Biochemist: The target is an HTH-type transcriptional regulator from the Bacteroidota/Chlorobiota group: MNKHELIDQLVNAYAEAYQNLGYSSLMGKIVALLIATPGPLSLDEISERLQMSKGPVSQIARKLKDHQLIEKVWVKGERKDYYQAVPDIFGQAFANYAASMRRNQQLGEKFQSFAETLPEQDEQTAHLATRMAEMKHFYELMAEHNKAFLQHWKESVKPELIESGTL

The starting minibinder has 77 residues: SNEELAEEMLEFVDEMEDEMMDIFDDFLEALDMLEKKLDGEDKEELKEFKKETRKNKAGFKLMMMNMRTFIMMMAQN

Computed backbone of the complex, before any changes:
Amino acid sequence: MNKHELIDQLVNAYAEAYQNLGYSSLMGKIVALLIATPGPLSLDEISERLQMSKGPVSQIARKLKDHQLIEKVWVKGERKDYYQAVPDIFGQAFANYAASMRRNQQLGEKFQSFAETLPEQDEQTAHLATRMAEMKHFYELMAEHNKAFLQHWKESVKPELIESGTL
Amino acid sequence: SNEELAEEMLEFVDEMEDEMMDIFDDFLEALDMLEKKLDGEDKEELKEFKKETRKNKAGFKLMMMNMRTFIMMMAQN
């Protein structure tokens, strides 16, 4: 598979993944294009490669920059704005995902208590209380392991990869 | 080979994603059943928990997509 075909596959896959999260498919397309492209792209280049008008591309790029997934860069001799994926886009995306785990742990604990104190107690309510406790423990473990992963990534793996030129 | 290693890693990502989707689906089923036993404000808060759980399910898929992208980029280098 050549690099052009790989980029097209990534663009389509990310469009679907972002749409499933409730974001626009264009947001996923821009992220994938910038991840796969070695250098920064202007809004004109992004619009041309994705066959989208510049207005929507500009609006989505601004949102991605606000979420710290892409950055605006200065290109020598150019007056246009250029964008690229932030160096740690995978770590930043993972950090954003990990932030929700503590809230869900707390909700699991709350609804475990609700299930345990329902006036109608039978085998079903006992089962539901067990399931809520499982959810609480699952999100707790995820929150702990996610924190350790991010610390390892930022301290040992990411700097080494940047120095080698791999990423 | 690098291609064989990448294929094995992608298979691992696929298997992990499948297992996690089953776990999230089991959670959503339990939340649906508990919702039927709740009223008022508690029921509305459970609906939000279901919404957050769906977001976590979709977010895990995105994290697996990021991992696949990283694996493919490493195989190209």

Where do they meet?

Structural biologist: Along a largely hydrophobic, helical surface. Binder helix 1 lies against target Leu128, Met132, Met135 and Phe138. Helix 2 runs past target Phe111, Asn104 and Tyr97 toward Phe90 and Tyr14. Every structure and outcome here is predicted, and none is measured.

Biochemist: The first mutant changes the binder with Leu31Phe, Glu45Trp and Glu52Tyr. What happens?

Structural biologist: Originally, Leu31 touches target Met132 and Met135, Glu45 forms a salt bridge with target Lys110, and Glu52 grazes target Asn104. The mutant is expected to be a far weaker binder. It cannot be placed reliably, so contacts offer no explanation, though three bulkier side chains may crowd the interface.

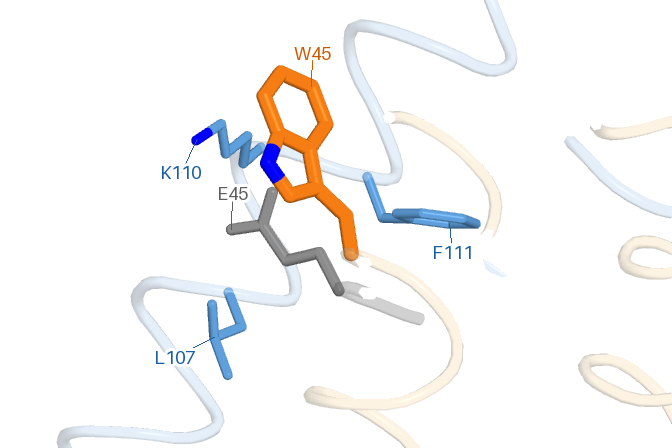
Glu45Trp beside target Leu107, Lys110 and Phe111, with the old side chain gray, the new orange and target residues blue. Only one of the repeated predictions is pictured each time, with dashes for its possible hydrogen bonds; the text counts only contacts that most of the models share.

Biochemist: Binder Phe49 nestles among target Asn104, Leu107, Gly108, Phe111, Met135 and Tyr139. What about Phe49Glu?

Structural biologist: It is predicted to diminish binding. Glutamate hydrogen-bonds to Asn104 but loses Gly108, Met135 and Tyr139. One bond probably cannot repay the lost packing and the cost of burying a charge.

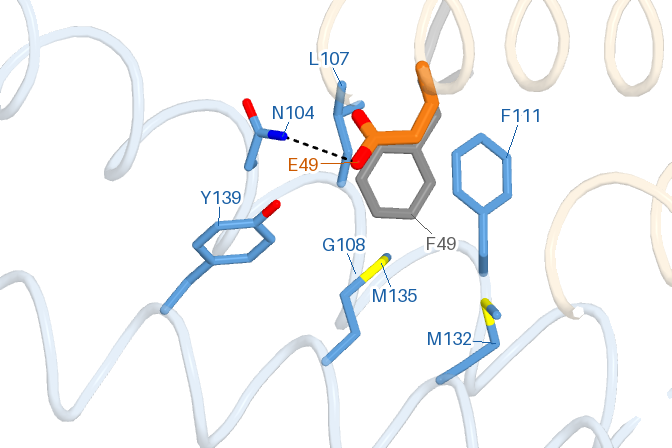
Phe49Glu among target Asn104, Phe111, Met135 and Tyr139.

Biochemist: And Phe27Glu, Glu45Arg and Met72Gln together?

Structural biologist: Phe27 rests on target Met135 and Phe138, Glu45 pairs with target Lys110, and Met72 skims target Leu6 and Leu10. This mutant is inferior by the score. Glu27 keeps its neighbours and hydrogen-bonds to target Tyr139, but Arg45 loses the salt bridge and Gln72 has no steady partner. Charge in a greasy patch or repulsion from Lys110 could be responsible.

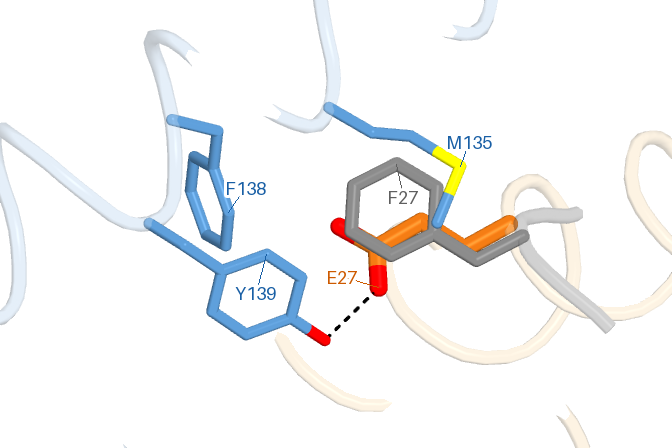
Phe27Glu with target Met135, Phe138 and Tyr139.

Biochemist: Binder Leu31 meets target Met132 and Met135, while binder Leu46 meets target Phe111. How do Leu31Glu and Leu46Phe fare?

Structural biologist: Predicted binding is about the same. Glu31 keeps only Met135, and Phe46 stays against Phe111. Both positions may be tolerant, or their effects may cancel.

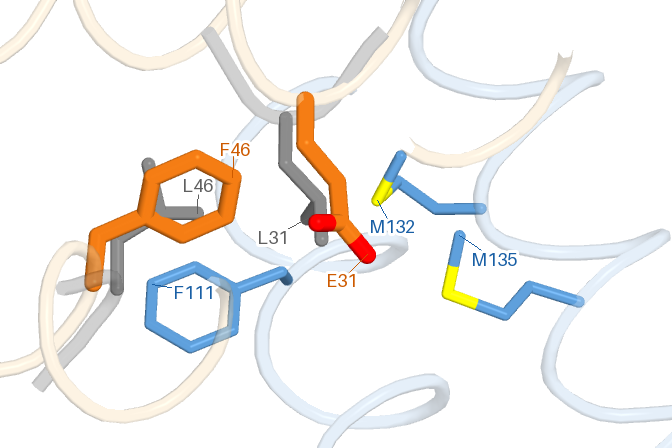
Leu31Glu and Leu46Phe near target Phe111, Met132 and Met135.

Biochemist: What about Asp42Asn, Met63Gln and Thr69Met?

Structural biologist: Asp42 touches target Phe114, Met63 lies on target Ala93, Phe94 and Tyr97, and Thr69 hydrogen-bonds to target Tyr14. The mutant is roughly level by the score. That bond and the Ala93 contact go, but most packing survives, which may suffice.

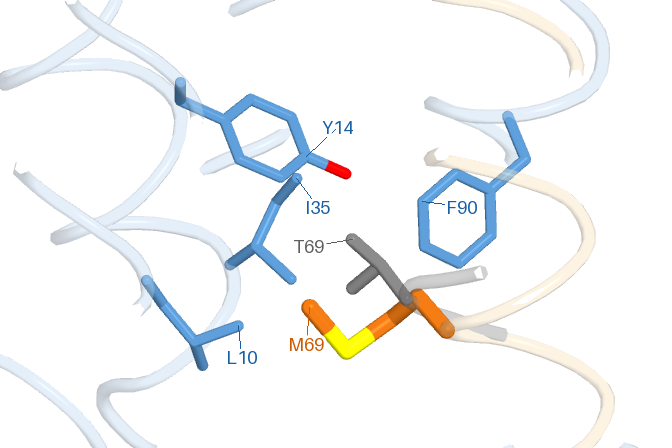
Thr69Met with target Leu10, Tyr14, Ile35 and Phe90.

Biochemist: Suppose Phe27Met, Phe49Glu and Asn56Trp come together.

Structural biologist: Both phenylalanines touch target Met135, and Asn56 hydrogen-bonds to target Ser100 and, through backbone, Tyr97. The combination is predicted to diminish binding greatly, and no dependable arrangement emerges. Phe49Glu is unfavorable alone, and the others presumably add to the cost.

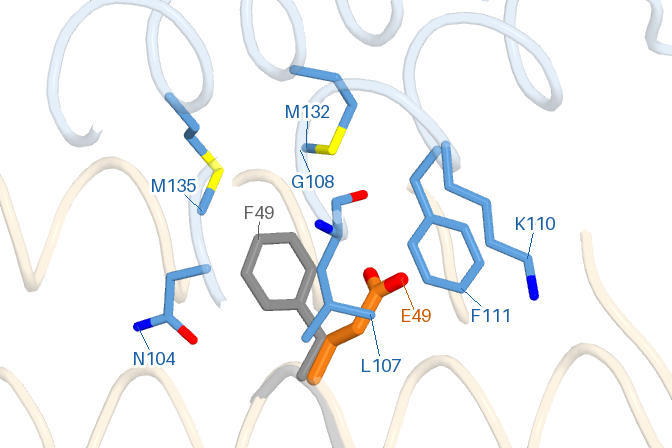
Phe49Glu overlaid on the starting design's pose, near target Asn104, Leu107 and Phe111.

Biochemist: Binder Phe70 contacts target Phe90, Leu161 and Leu167. Does Phe70Leu matter?

Structural biologist: Expected binding hardly changes. Leucine makes no lasting contact, suggesting that the ring contributes little here.

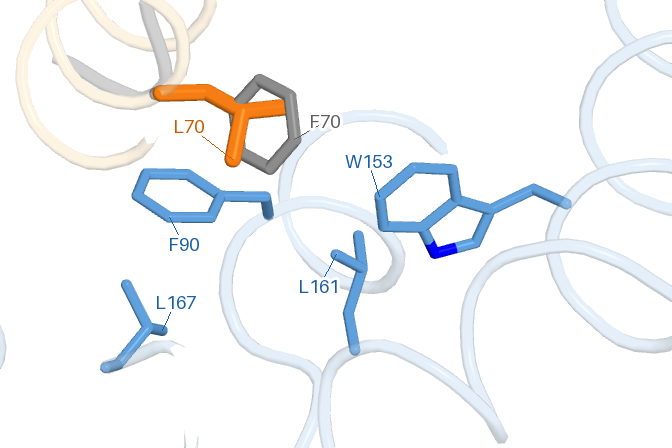
Phe70Leu with target Phe90, Trp153, Leu161 and Leu167.

Biochemist: How about Ala30Gly, Leu31Phe and Glu45Gln?

Structural biologist: Ala30 touches target Arg131, Leu31 the two target methionines, and Glu45 target Lys110. A weaker binder is expected. Phe31 keeps both partners, but Gly30 and Gln45 only brush the target. The missing salt bridge may matter, as may glycine's tendency to loosen helices.

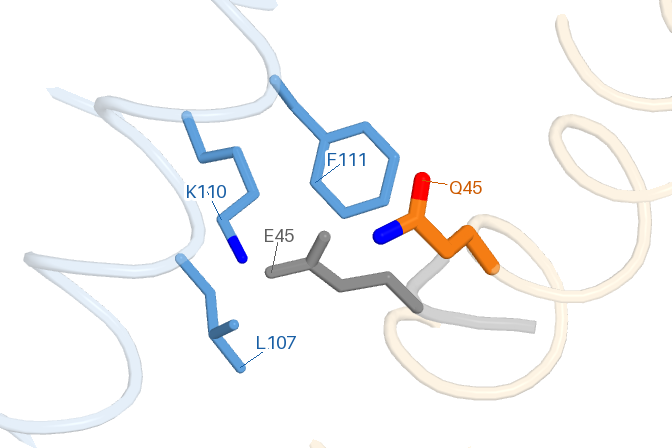
Glu45Gln beside target Leu107, Lys110 and Phe111.

Biochemist: Binder Met65 sits on target Ala13 and Tyr14, and binder Gln76 on target Leu6. What do Met65Trp and Gln76Tyr do?

Structural biologist: They leave predicted binding much as it is. Trp65 adds target Leu10 and a backbone hydrogen bond to Tyr14, while Tyr76 leaves Leu6 and binder Thr69 loses its packing against Tyr14. Gains and losses may balance.

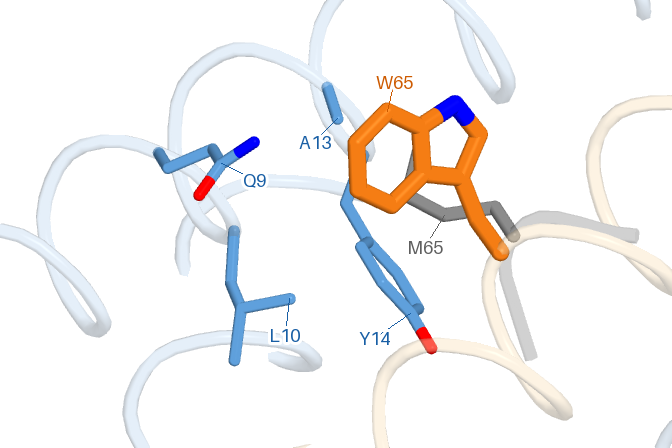
Met65Trp with target Leu10, Ala13 and Tyr14.

Biochemist: And Phe49Ser, Phe70Tyr and Met73Gly?

Structural biologist: Phe49 fills the patch around target Phe111, Phe70 touches target Phe90, and Met73 grazes target Leu167. By the score, the mutant is inferior. Tyr70 keeps Phe90, and Gly73 has no stable contact. Ser49, like glutamate, hydrogen-bonds to target Asn104 but gives up much packing, a likely contributor, though not isolated here.

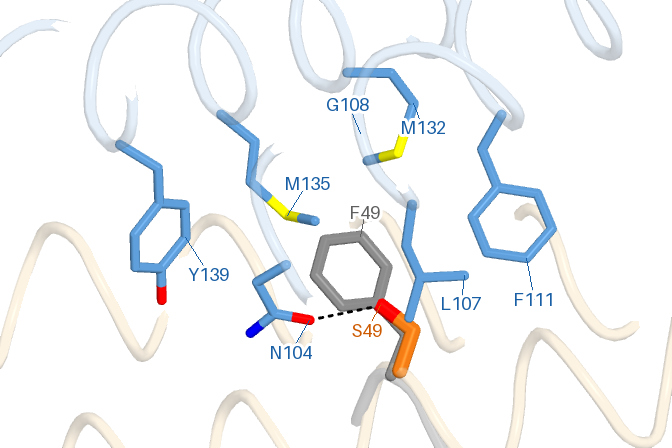
Phe49Ser among target Asn104, Leu107, Phe111 and Met135.

Biochemist: Binder Lys55 has no steady partner. What follows from Lys55Asn?

Structural biologist: No appreciable change is predicted. Asparagine just reaches target Leu21, so the position seems peripheral. The starting design remains the running best.

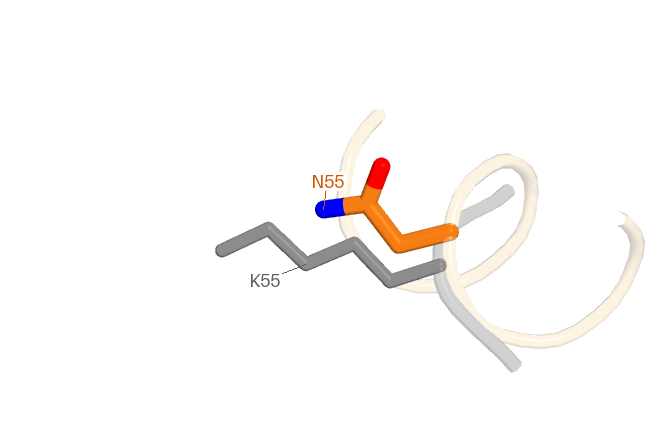
Lys55Asn, with no target residue close enough to draw.

Biochemist: What about Met65Leu alone, against target Ala13 and Tyr14?

Structural biologist: It is predicted to boost binding and becomes the running best. Leucine touches the same residues, so contacts don't explain the gain. Perhaps this less flexible side chain loses less freedom on binding.

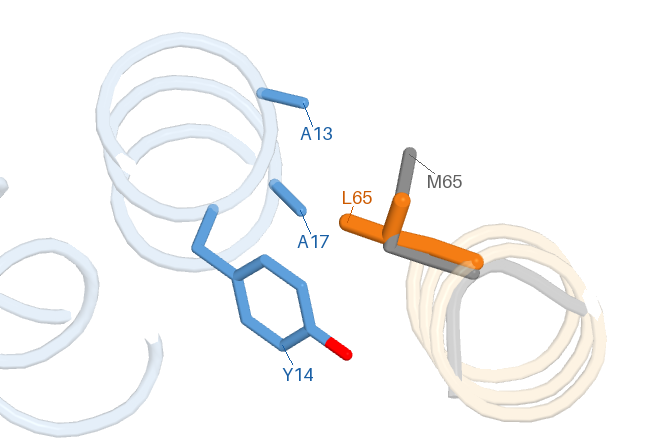
Met65Leu beside target Ala13, Tyr14 and Ala17.

Biochemist: On that background, how do Ile23Pro, Thr53Val and Asn56Asp fare?

Structural biologist: Here Ile23 lacks a steady contact, Thr53 skims target Asn104, Met135 and Tyr139, and Asn56 hydrogen-bonds to target Tyr97, Ser100 and Tyr139. The mutant is superior by the score, and all three mutations carry forward. Pro23 meets target Phe138, Val53 grazes Tyr139, and Asp56 adds a hydrogen bond to Asn104. The richer polar network may help, but no mutation can be credited individually.

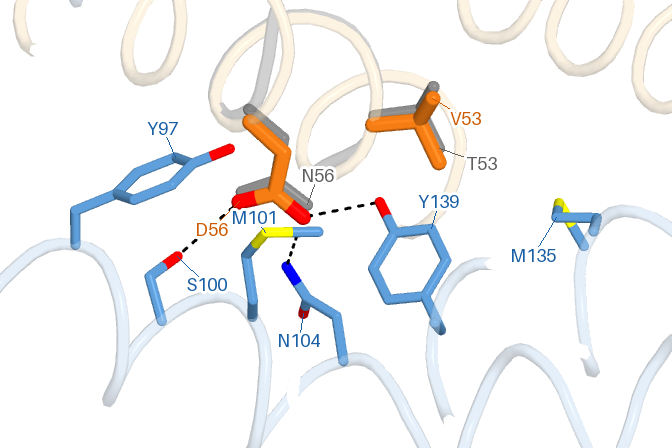
Asn56Asp and Thr53Val with target Tyr97, Ser100, Asn104 and Tyr139.

Biochemist: Binder Phe27 now touches target Glu134, Met135 and Phe138, and binder Met74 touches target Thr166. What about Phe27Ile with Met74Lys?

Structural biologist: This is expected to be a stronger binder, and both join the running best. Ile27 trades Glu134 for target Tyr139, while Lys74 forms a salt bridge with target Glu160. A better hydrophobic fit, the charge pair or both could account for it.

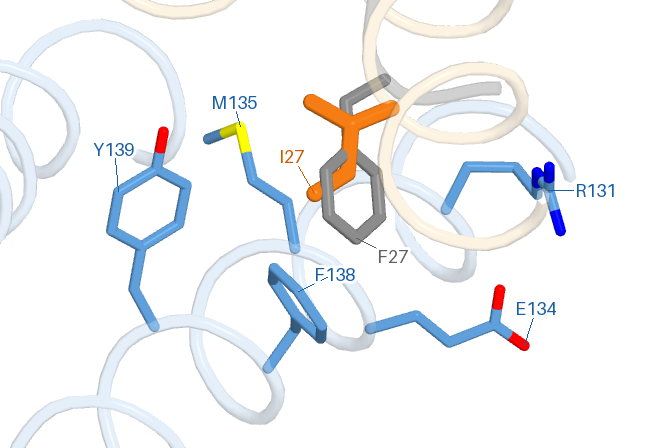
Phe27Ile among target Glu134, Met135, Phe138 and Tyr139.

Biochemist: Binder Asp26 has a backbone hydrogen bond with target Arg131. What does Asp26Gln do?

Structural biologist: It is comparable by the score and isn't kept. Glutamine holds no steady contact, so that bond probably adds little.

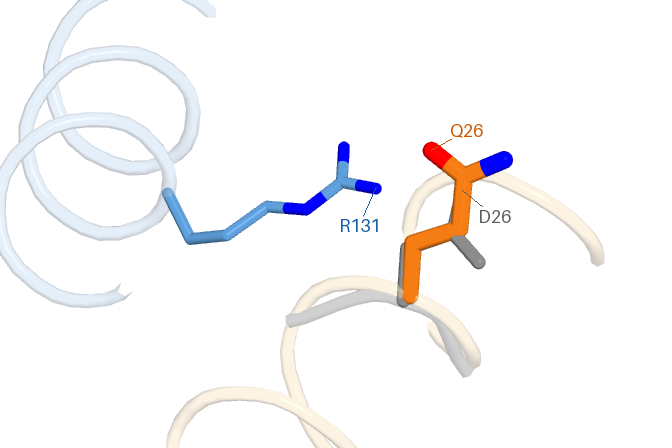
Asp26Gln beside target Arg131.

Biochemist: Which design is best overall?

Structural biologist: The one with Ile23Pro, Phe27Ile, Thr53Val, Asn56Asp, Met65Leu and Met74Lys, expected to be a far stronger binder than the start: SNEELAEEMLEFVDEMEDEMMDPFDDILEALDMLEKKLDGEDKEELKEFKKEVRKDKAGFKLMMLNMRTFIMMKAQN

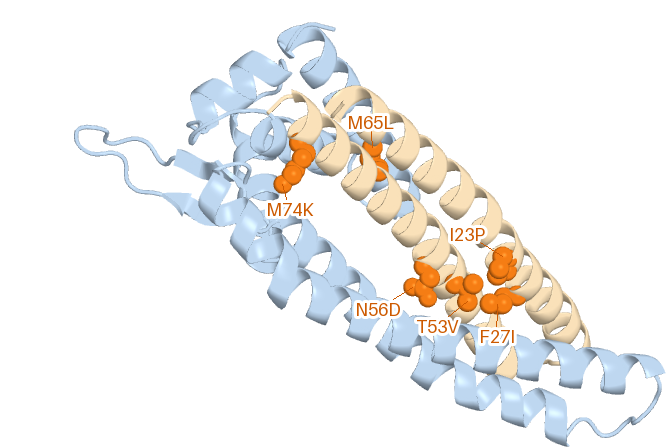
The final complex, with the target pale blue, the binder pale orange and mutated side chains as orange spheres.

Biochemist: So what does this target want from a binder?

Structural biologist: The predictions favor a long hydrophobic face: binder Phe49 against target Leu107, Phe111 and Met135, binder Ile27 against target Phe138 and Tyr139, and binder Leu65 against target Ala13 and Tyr14. Single mutations support the choices at 49 and 65. The favored polar residues, inferred from combinations, have matching partners: binder Asp56 with target Asn104 and Tyr139, binder Glu45 with target Lys110, and binder Lys74 with target Glu160.

Binder positions 26, 55 and 70 tolerate the single mutations tried. The predictions argue against polar replacements for Phe49, even ones that gain a hydrogen bond, and, less certainly, against removing the Glu45 salt bridge or adding bulky aromatics at 31, 45 and 52 together.